The target is a late embryogenesis abundant protein of the LEA-2 subgroup, from Pentapetalae, possibly just one domain of it. Its site is a patch of strands and neighbouring loops.

Target sequence: MPRFLLQDATVYAFNVSGNPPNLLTSNFQITLSSRNPNDKIGVYYDRLDVYATYRNQQITFRTSIPPTYQGHKEVNIWSPFVYGTSVPVAPFNALGLDNDQDNGAVNLIIKADGRVRWKVGTFITGKYHLYVRCPAFINFGNKAAGVVVGENAVKYTFTSGCRVSV

The 85-residue starting minibinder: DDDDKEFKKVMLDSMKKVVKKFKKNGGKENLDALVKFFFDFFPFDDDDDDMTREEYREQLSGLSDDELEEFAEFMVHFFPQRFFQ

A model of the two together, with the target as the first chain:
């Protein structure tokens, strides 16, 4: 199984607008890595779409990573932009989001949904689903949220691995 | 949970027996058992991409014993949730 890690997220935008506040604008550039630990099994990533969720609600568009092959023991690194503009947030999630912004911290899940084929020697399998779920806790309250300016994006690093399932 | 862990253990033990039998004996008879195991327990997620059992068998027959062993262990260790959902 490829081992995924969300290494960092650079936050260019994360703000709520509207009256009542329920329209979320977000823009991240993430660094997502995948390590193939297999000696004889390669991975065709036929599709890998990346997006963010807040409390199980998708808050960004799906960003497609171009199809690629990951060979034995190889590491792939992708830095897609993941964004949404004025995305309506469900009322109970909007209340949670307002509270989280007041507290200066938000819990997101960065998700990647994929279709993969496994390669073993000359054998290439049919398609399987791949699900990647990466916790992303962003602590704006550490000064970055109070002084964020347009071009001075704030980068947050993570240490825990992603959950990968099929 | 404990029922899921026991089922996964039984599946792993069964798969290890099939792989060990393939490694020990080789040949067509053990390949048929291996194909049956893969075809029945690890189907592809998209019916439009289905291989027939015979196509599956032809593809696996081209692999070395070491390739088959690694692939079998990979499938058993990393796809058990397909049996519990």
């Amino acid at each position: 199984m490829p081992r995924f890690l969300l290494q960092d997220a650079t936050v260019y935008a994360f703000n709520v607008s509207g009256n009542p506040p329920n329209l979320l604008t977000s823009n991240f550039q993430i660094t997502l890595s995948s390590r193939n630990p297999n000696d004889k099994i390669g991975v065709y990533y036929d599709r890998l779409d990346v997006y963010a969720t807040y409390r199980n609600q998708q808050i960004t568009f799906r960003t497609s990573i171009p199809p690629t092959y990951q060979g034995h023991k190889e590491v792939n690194i992708w830095s897609p932009f993941v964004y949404g503009t004025s995305v309506p947030v469900a009322p109970f999630n909007a209340l949670g989001l307002d509270n989280d912004q007041d507290n200066g911290a938000v819990n997101l899940i960065i998700k990647a949904d994929g279709r993969v084929r496994w390669k073993v020697g000359t054998f290439i399998t049919g398609k399987y689903h791949l699900y990647v779920r990466c916790p992303a806790f962003i602590n704006f309250g550490n000064k970055a949220a109070g002084v964020v300016v347009g071009e001075n994006a704030v980068k947050y690093t993570f240490t825990s691995g992603c959950r990968v399932s099929v | 949970d404990d029922d899921d862990k026991e089922f996964k253990k039984v599946m792993l033990d069964s798969m290890k027996k099939v792989v060990k039998k393939f490694k020990k004996n080789g040949g067509k008879e053990n390949l048929d058992a291996l194909v049956k195991f893969f075809f029945d327990f690890f189907p592809f997620d998209d019916d439009d991409d289905d291989m027939t059992r015979e196509e599956y068998r032809e593809q696996l027959s081209g692999l070395s014993d070491d390739e088959l062993e690694e692939f079998a262990e990979f499938m058993v260790h990393f796809f058990p949730q397909r049996f519990f959902q």

Every structure and outcome here is a model's prediction, plausible but never measured. Binder helices 3 and 4 meet target F123, helix 4 continues past target I41 and W118, and an acidic binder loop runs along target T125 to H129. Each mutant alters the best binder so far, the incumbent.

Binder loop residue D47 has no steady contact with the target. True or false: D47→E is predicted to outperform the starting design. True, and it becomes the incumbent. E47 makes no steady contact either, so the contacts leave this gain unexplained.

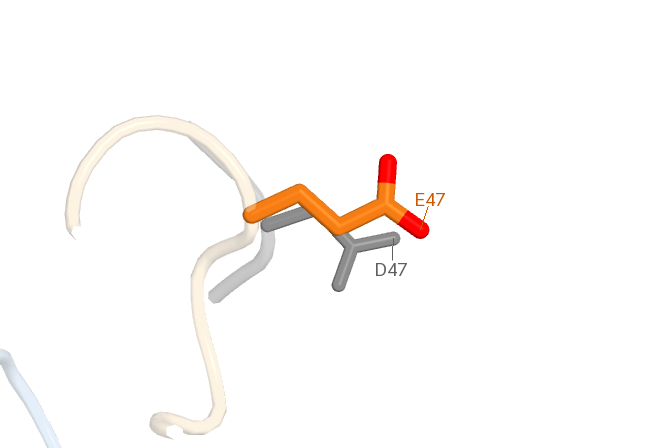
D47→E, with the old side chain gray and the new orange; target residues, blue in other close-ups, are too distant to appear. Each close-up shows one of several predicted models, with close polar atoms joined by dashes; the discussion ignores those that don't recur across predictions.

E70, in helix 4, touches target D39, K40 and I41 and hydrogen-bonds to the backbone of the first two, despite sharing D39's charge. If E70→D were the only difference, would predicted binding remain the same? No, it would decrease. D70 forms a salt bridge with target K40, but the shorter side chain gives up the backbone bonds, and binder M51 leaves target F123. One charge pair apparently cannot repay those losses.

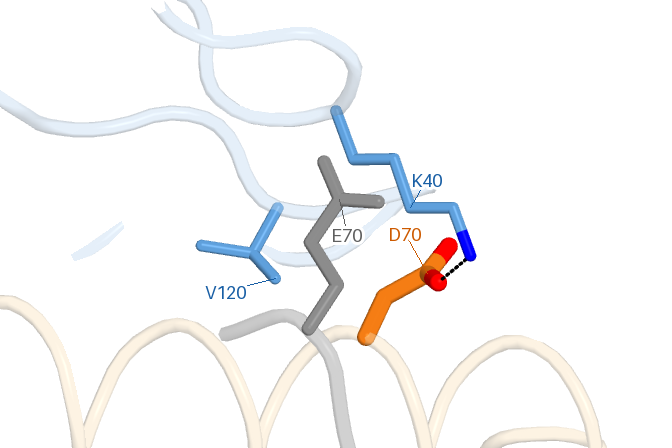
E70→D near target K40 and V120, with the old binder laid onto the new pose.

Y56 in helix 3 rests on target F123, and loop residue L63 on V120, G121 and F123. In helix 4, F71 touches target I41, V120, F123 and T125, while H77 has no steady partner. Are Y56→M, L63→K, F71→I and H77→W together likely to hurt the interaction? No, they should help, and all four are carried forward. The pose shifts: M56 and I71 keep target F123, K63 hydrogen-bonds to target T122, and W77 covers target M1, I41 and W118. That added nonpolar contact may matter, but this mutant cannot apportion credit.

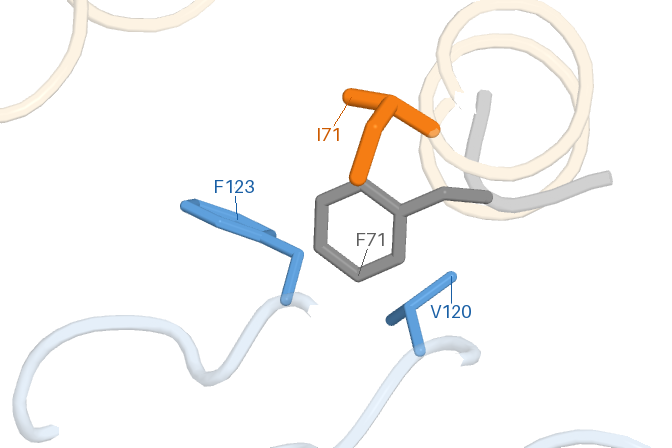
F71→I beside target V120 and F123, with the old binder laid onto the new pose.

Binder loop residue M51 lies against target F123 and T125. Does M51→L compromise predicted binding? Yes, severely. L51 touches target T125 and G126 but misses F123, and binder D45 loses its packing on target Y128 and H129. Leucine is also hydrophobic, so its shorter, branched shape is the likelier problem.

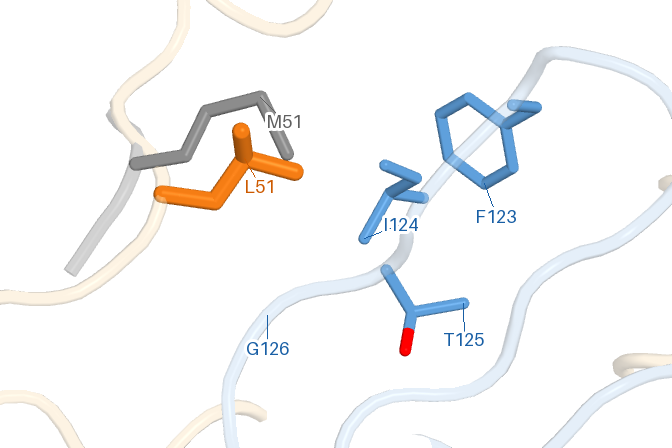
M51→L near target F123, I124, T125 and G126.

Q81, late in helix 4, leans on target M1. True or false: Q81→N should outperform the incumbent. False, it is predicted to do far worse. N81 only grazes target M1 and V166, and binder M51 slips off target F123. With the amide retained, the loss of reach is the probable cause.

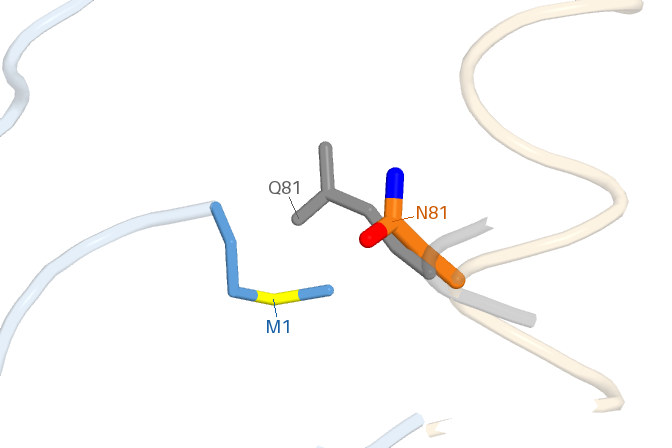
Q81→N beside target M1.

F44, in the binder loop, spans target T125, G126 and Y128. With F44→W alone, would modelled binding hold steady? No, it would fall sharply. W44 retains only G126, while binder F42 and D45 lose their backbone hydrogen bonds to target Y128 and K127. The larger ring seems to pry the loop from the target's strand.

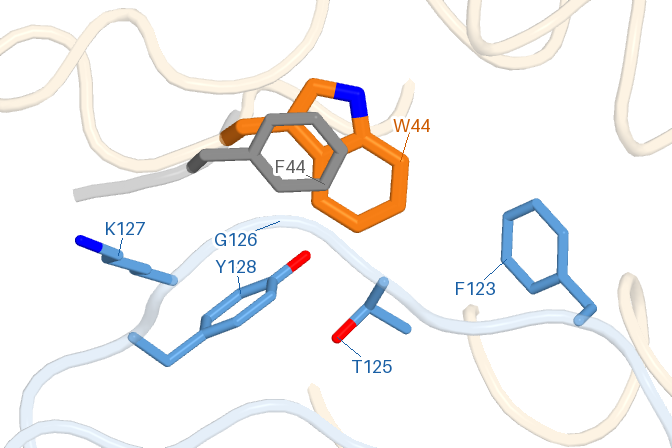
F44→W near target F123, T125, G126, K127 and Y128.

Q85, the binder's last residue, just brushes target S165. Is Q85→L likely to hurt? Yes, the prediction is far worse, and the mutant finds no reliable placement on the target. So faint an original contact does not explain so large a drop.

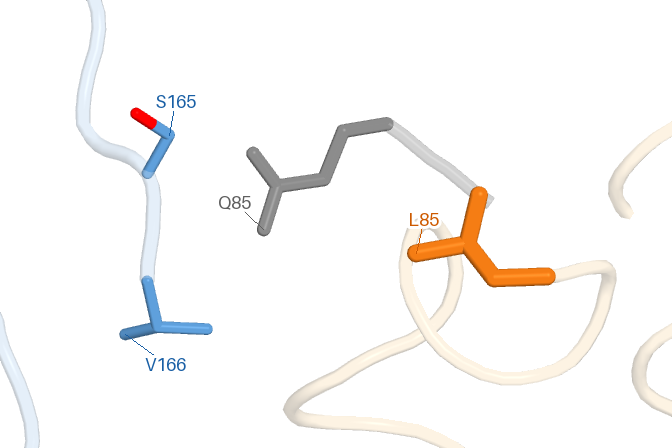
Q85→L near target S165 and V166, with the mutant laid onto the earlier pose.

W77, in helix 4, covers target M1, I41 and W118. Does W77→L weaken the expected binding? Yes, greatly, and again no dependable pose emerges. Leucine presumably cannot span the nonpolar surface that tryptophan's broad ring covers.

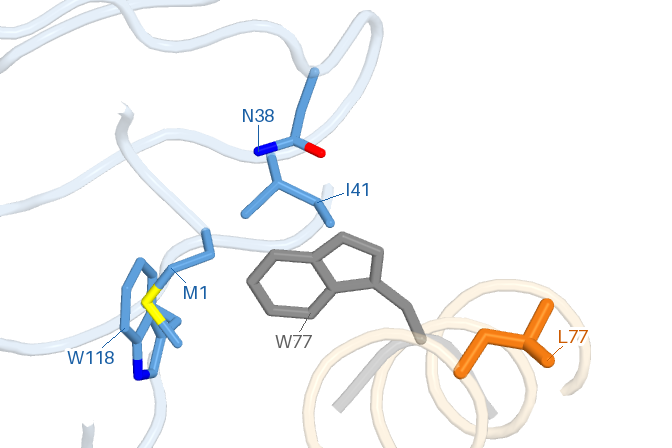
W77→L with target M1, N38, I41 and W118.

In the binder loop, P43 skims target Y128 and M51 sits on F123 and T125. In helix 4, E70 now only grazes target V120 and G121, and E73 grazes K40. True or false: P43→M, M51→I, E70→S and E73→R together should beat the incumbent. False, the prediction is much worse. M43, I51 and R73 have no steady partners, S70 scarcely reaches target V120, and binder D45 loses its backbone bond to target K127. Branching at 51 may again contribute, though no single mutation can be blamed.

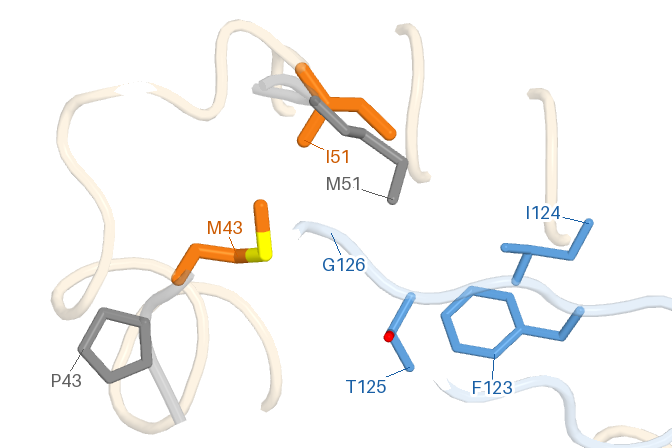
M51→I and P43→M near target F123, I124, T125 and G126.

Return to binder M51, on target F123 and T125. Would M51→W leave predicted binding unchanged? No, it would drop steeply. W51 keeps both partners and adds target G126 and Y128, but binder F44 loses T125 and G126, and binder F42 its backbone bond to Y128. Tryptophan appears to gain contacts by crowding out its neighbours, whereas slender methionine fits among them.

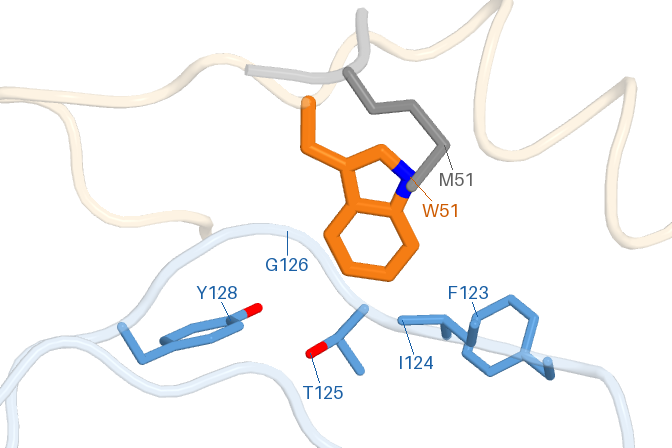
M51→W beside target F123, I124, T125, G126 and Y128.

Consider binder Q81 again, resting on target M1. Is Q81→M likely to harm the interaction? No, it should help, and this mutant becomes the incumbent. M81 touches target W118 as well as M1, although binder W77 lets go of M1. Binder D46 also gains a salt bridge with target R115. Taken with the asparagine result, this suggests that position 81 needs length and benefits from a nonpolar tip.

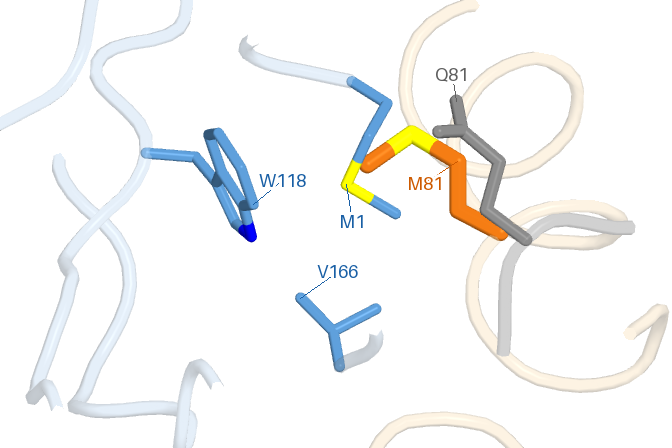
Q81→M with target M1, W118 and V166.

I71, in helix 4, contacts target F123. Does I71→L compromise modelled binding? Yes, it does. L71 still meets F123, but binder R82 loses target V166. Moving the side chain's branch may nudge the helix, though the contacts offer little explanation.

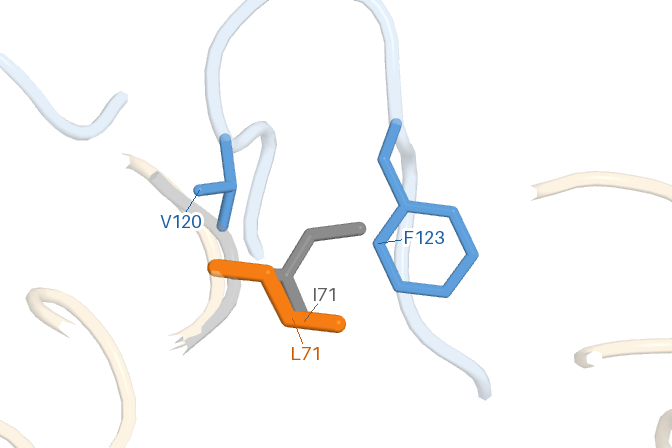
I71→L beside target V120 and F123.

In the binder loop, F44 lies on target T125, G126 and Y128, and D45 hydrogen-bonds to the backbone of target K127 and H129. In helix 4, I71 meets target F123, and R82 meets Y128 and V166. True or false: F44→Q, D45→R, I71→R and R82→L together should outperform the incumbent. False, they fare far worse, with no credible pose predicted. Two nonpolar contacts turn polar and a positive charge arrives near target K127, any of which could contribute.

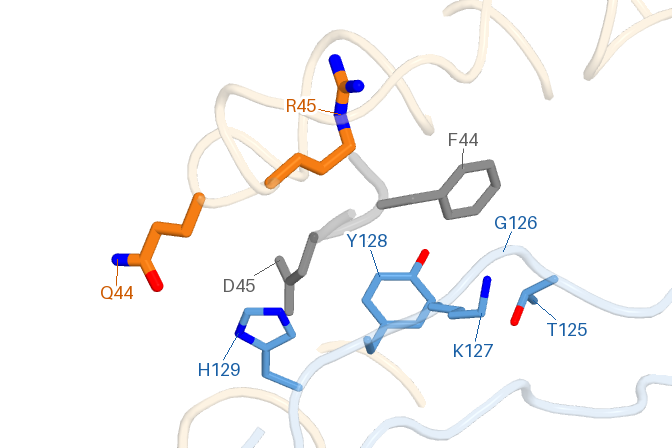
F44→Q and D45→R near target T125 to H129, with the mutant laid onto the earlier pose.

M56, in helix 3, sits on target F123. If M56→Y restored the starting residue, would predicted binding stay the same? No, it would fall a long way. Y56 keeps F123 and hydrogen-bonds to the backbone of target G126, but binder D50 loses G126 and binder D46 loses target R115 and K127. The rigid ring may disturb the acidic loop, so methionine looks important in this background.

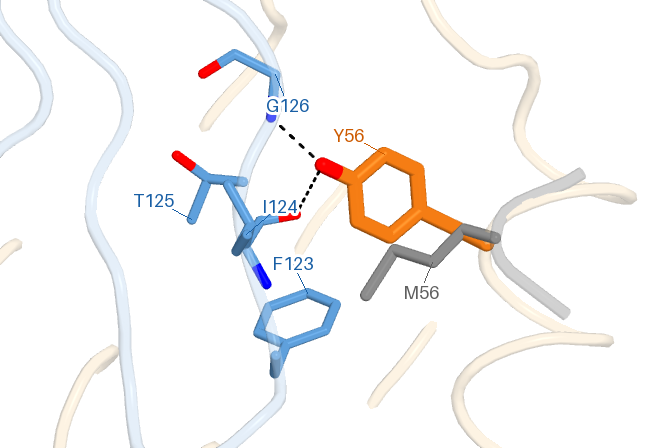
M56→Y near target F123, I124, T125 and G126.

Among the binder's loop residues, P43 grazes target Y128, D50 holds G126 and K127, and K63 engages T122 and F123. F78, in helix 4, rests on target W118, Y128 and V166. Are P43→F, D50→E, K63→S and F78→N together likely to hurt? Yes, predicted binding weakens. The pose shifts: F43 still only grazes target Y128, E50 has no steady partner, S63 hardly reaches T122 or F123, and N78 touches only M1. Losing the aromatic ring at 78 is one plausible cause among several.

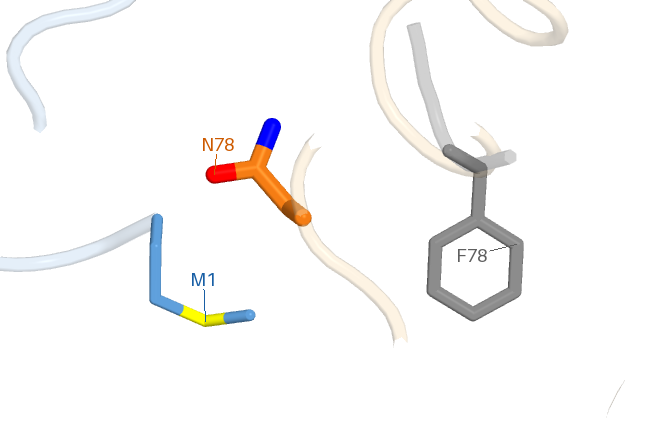
F78→N beside target M1, with the old binder laid onto the new pose.

The best design carries D47→E, Y56→M, L63→K, F71→I, H77→W and Q81→M. It is predicted to bind far better than the start, with a confidently modelled interface.

Final sequence: DDDDKEFKKVMLDSMKKVVKKFKKNGGKENLDALVKFFFDFFPFDDEDDDMTREEMREQLSGKSDDELEEIAEFMVWFFPMRFFQ

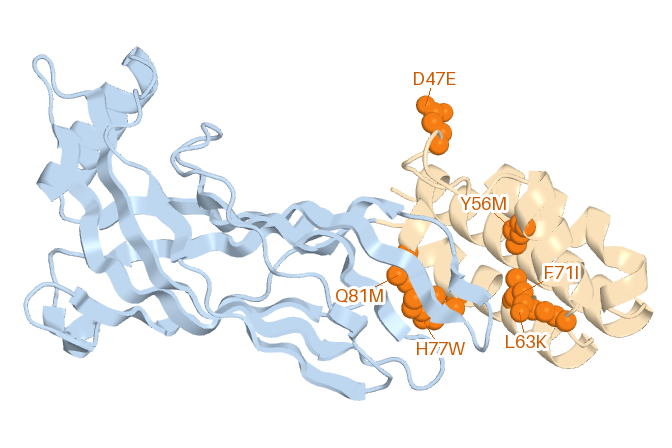
The final complex, with the target pale blue, the binder pale orange and side chains that differ from the start as orange spheres.

What does this target want? The predictions favor nonpolar cover on two patches. Around target F123, they favor flexible methionines at binder positions 51 and 56 and isoleucine at 71, alongside L60. Around target M1, I41, W118 and V166, they favor a broad tryptophan at 77 and a long nonpolar side chain at 81, alongside F74 and F78.

They also favor a binder loop held close to target T125 through H129, with phenylalanine at 44 and backbone hydrogen bonds from F42 and D45. Polar contacts complete the modelled interface: binder D46 with target R115, D50 with K127, and K63 and E67 with T122.

The predictions argue against bulkier rings at binder positions 44, 51 and 56, smaller side chains at 77 and 81, and leucine at 51, 71 or 85. A new contact is a poor bargain when it costs the ones around it.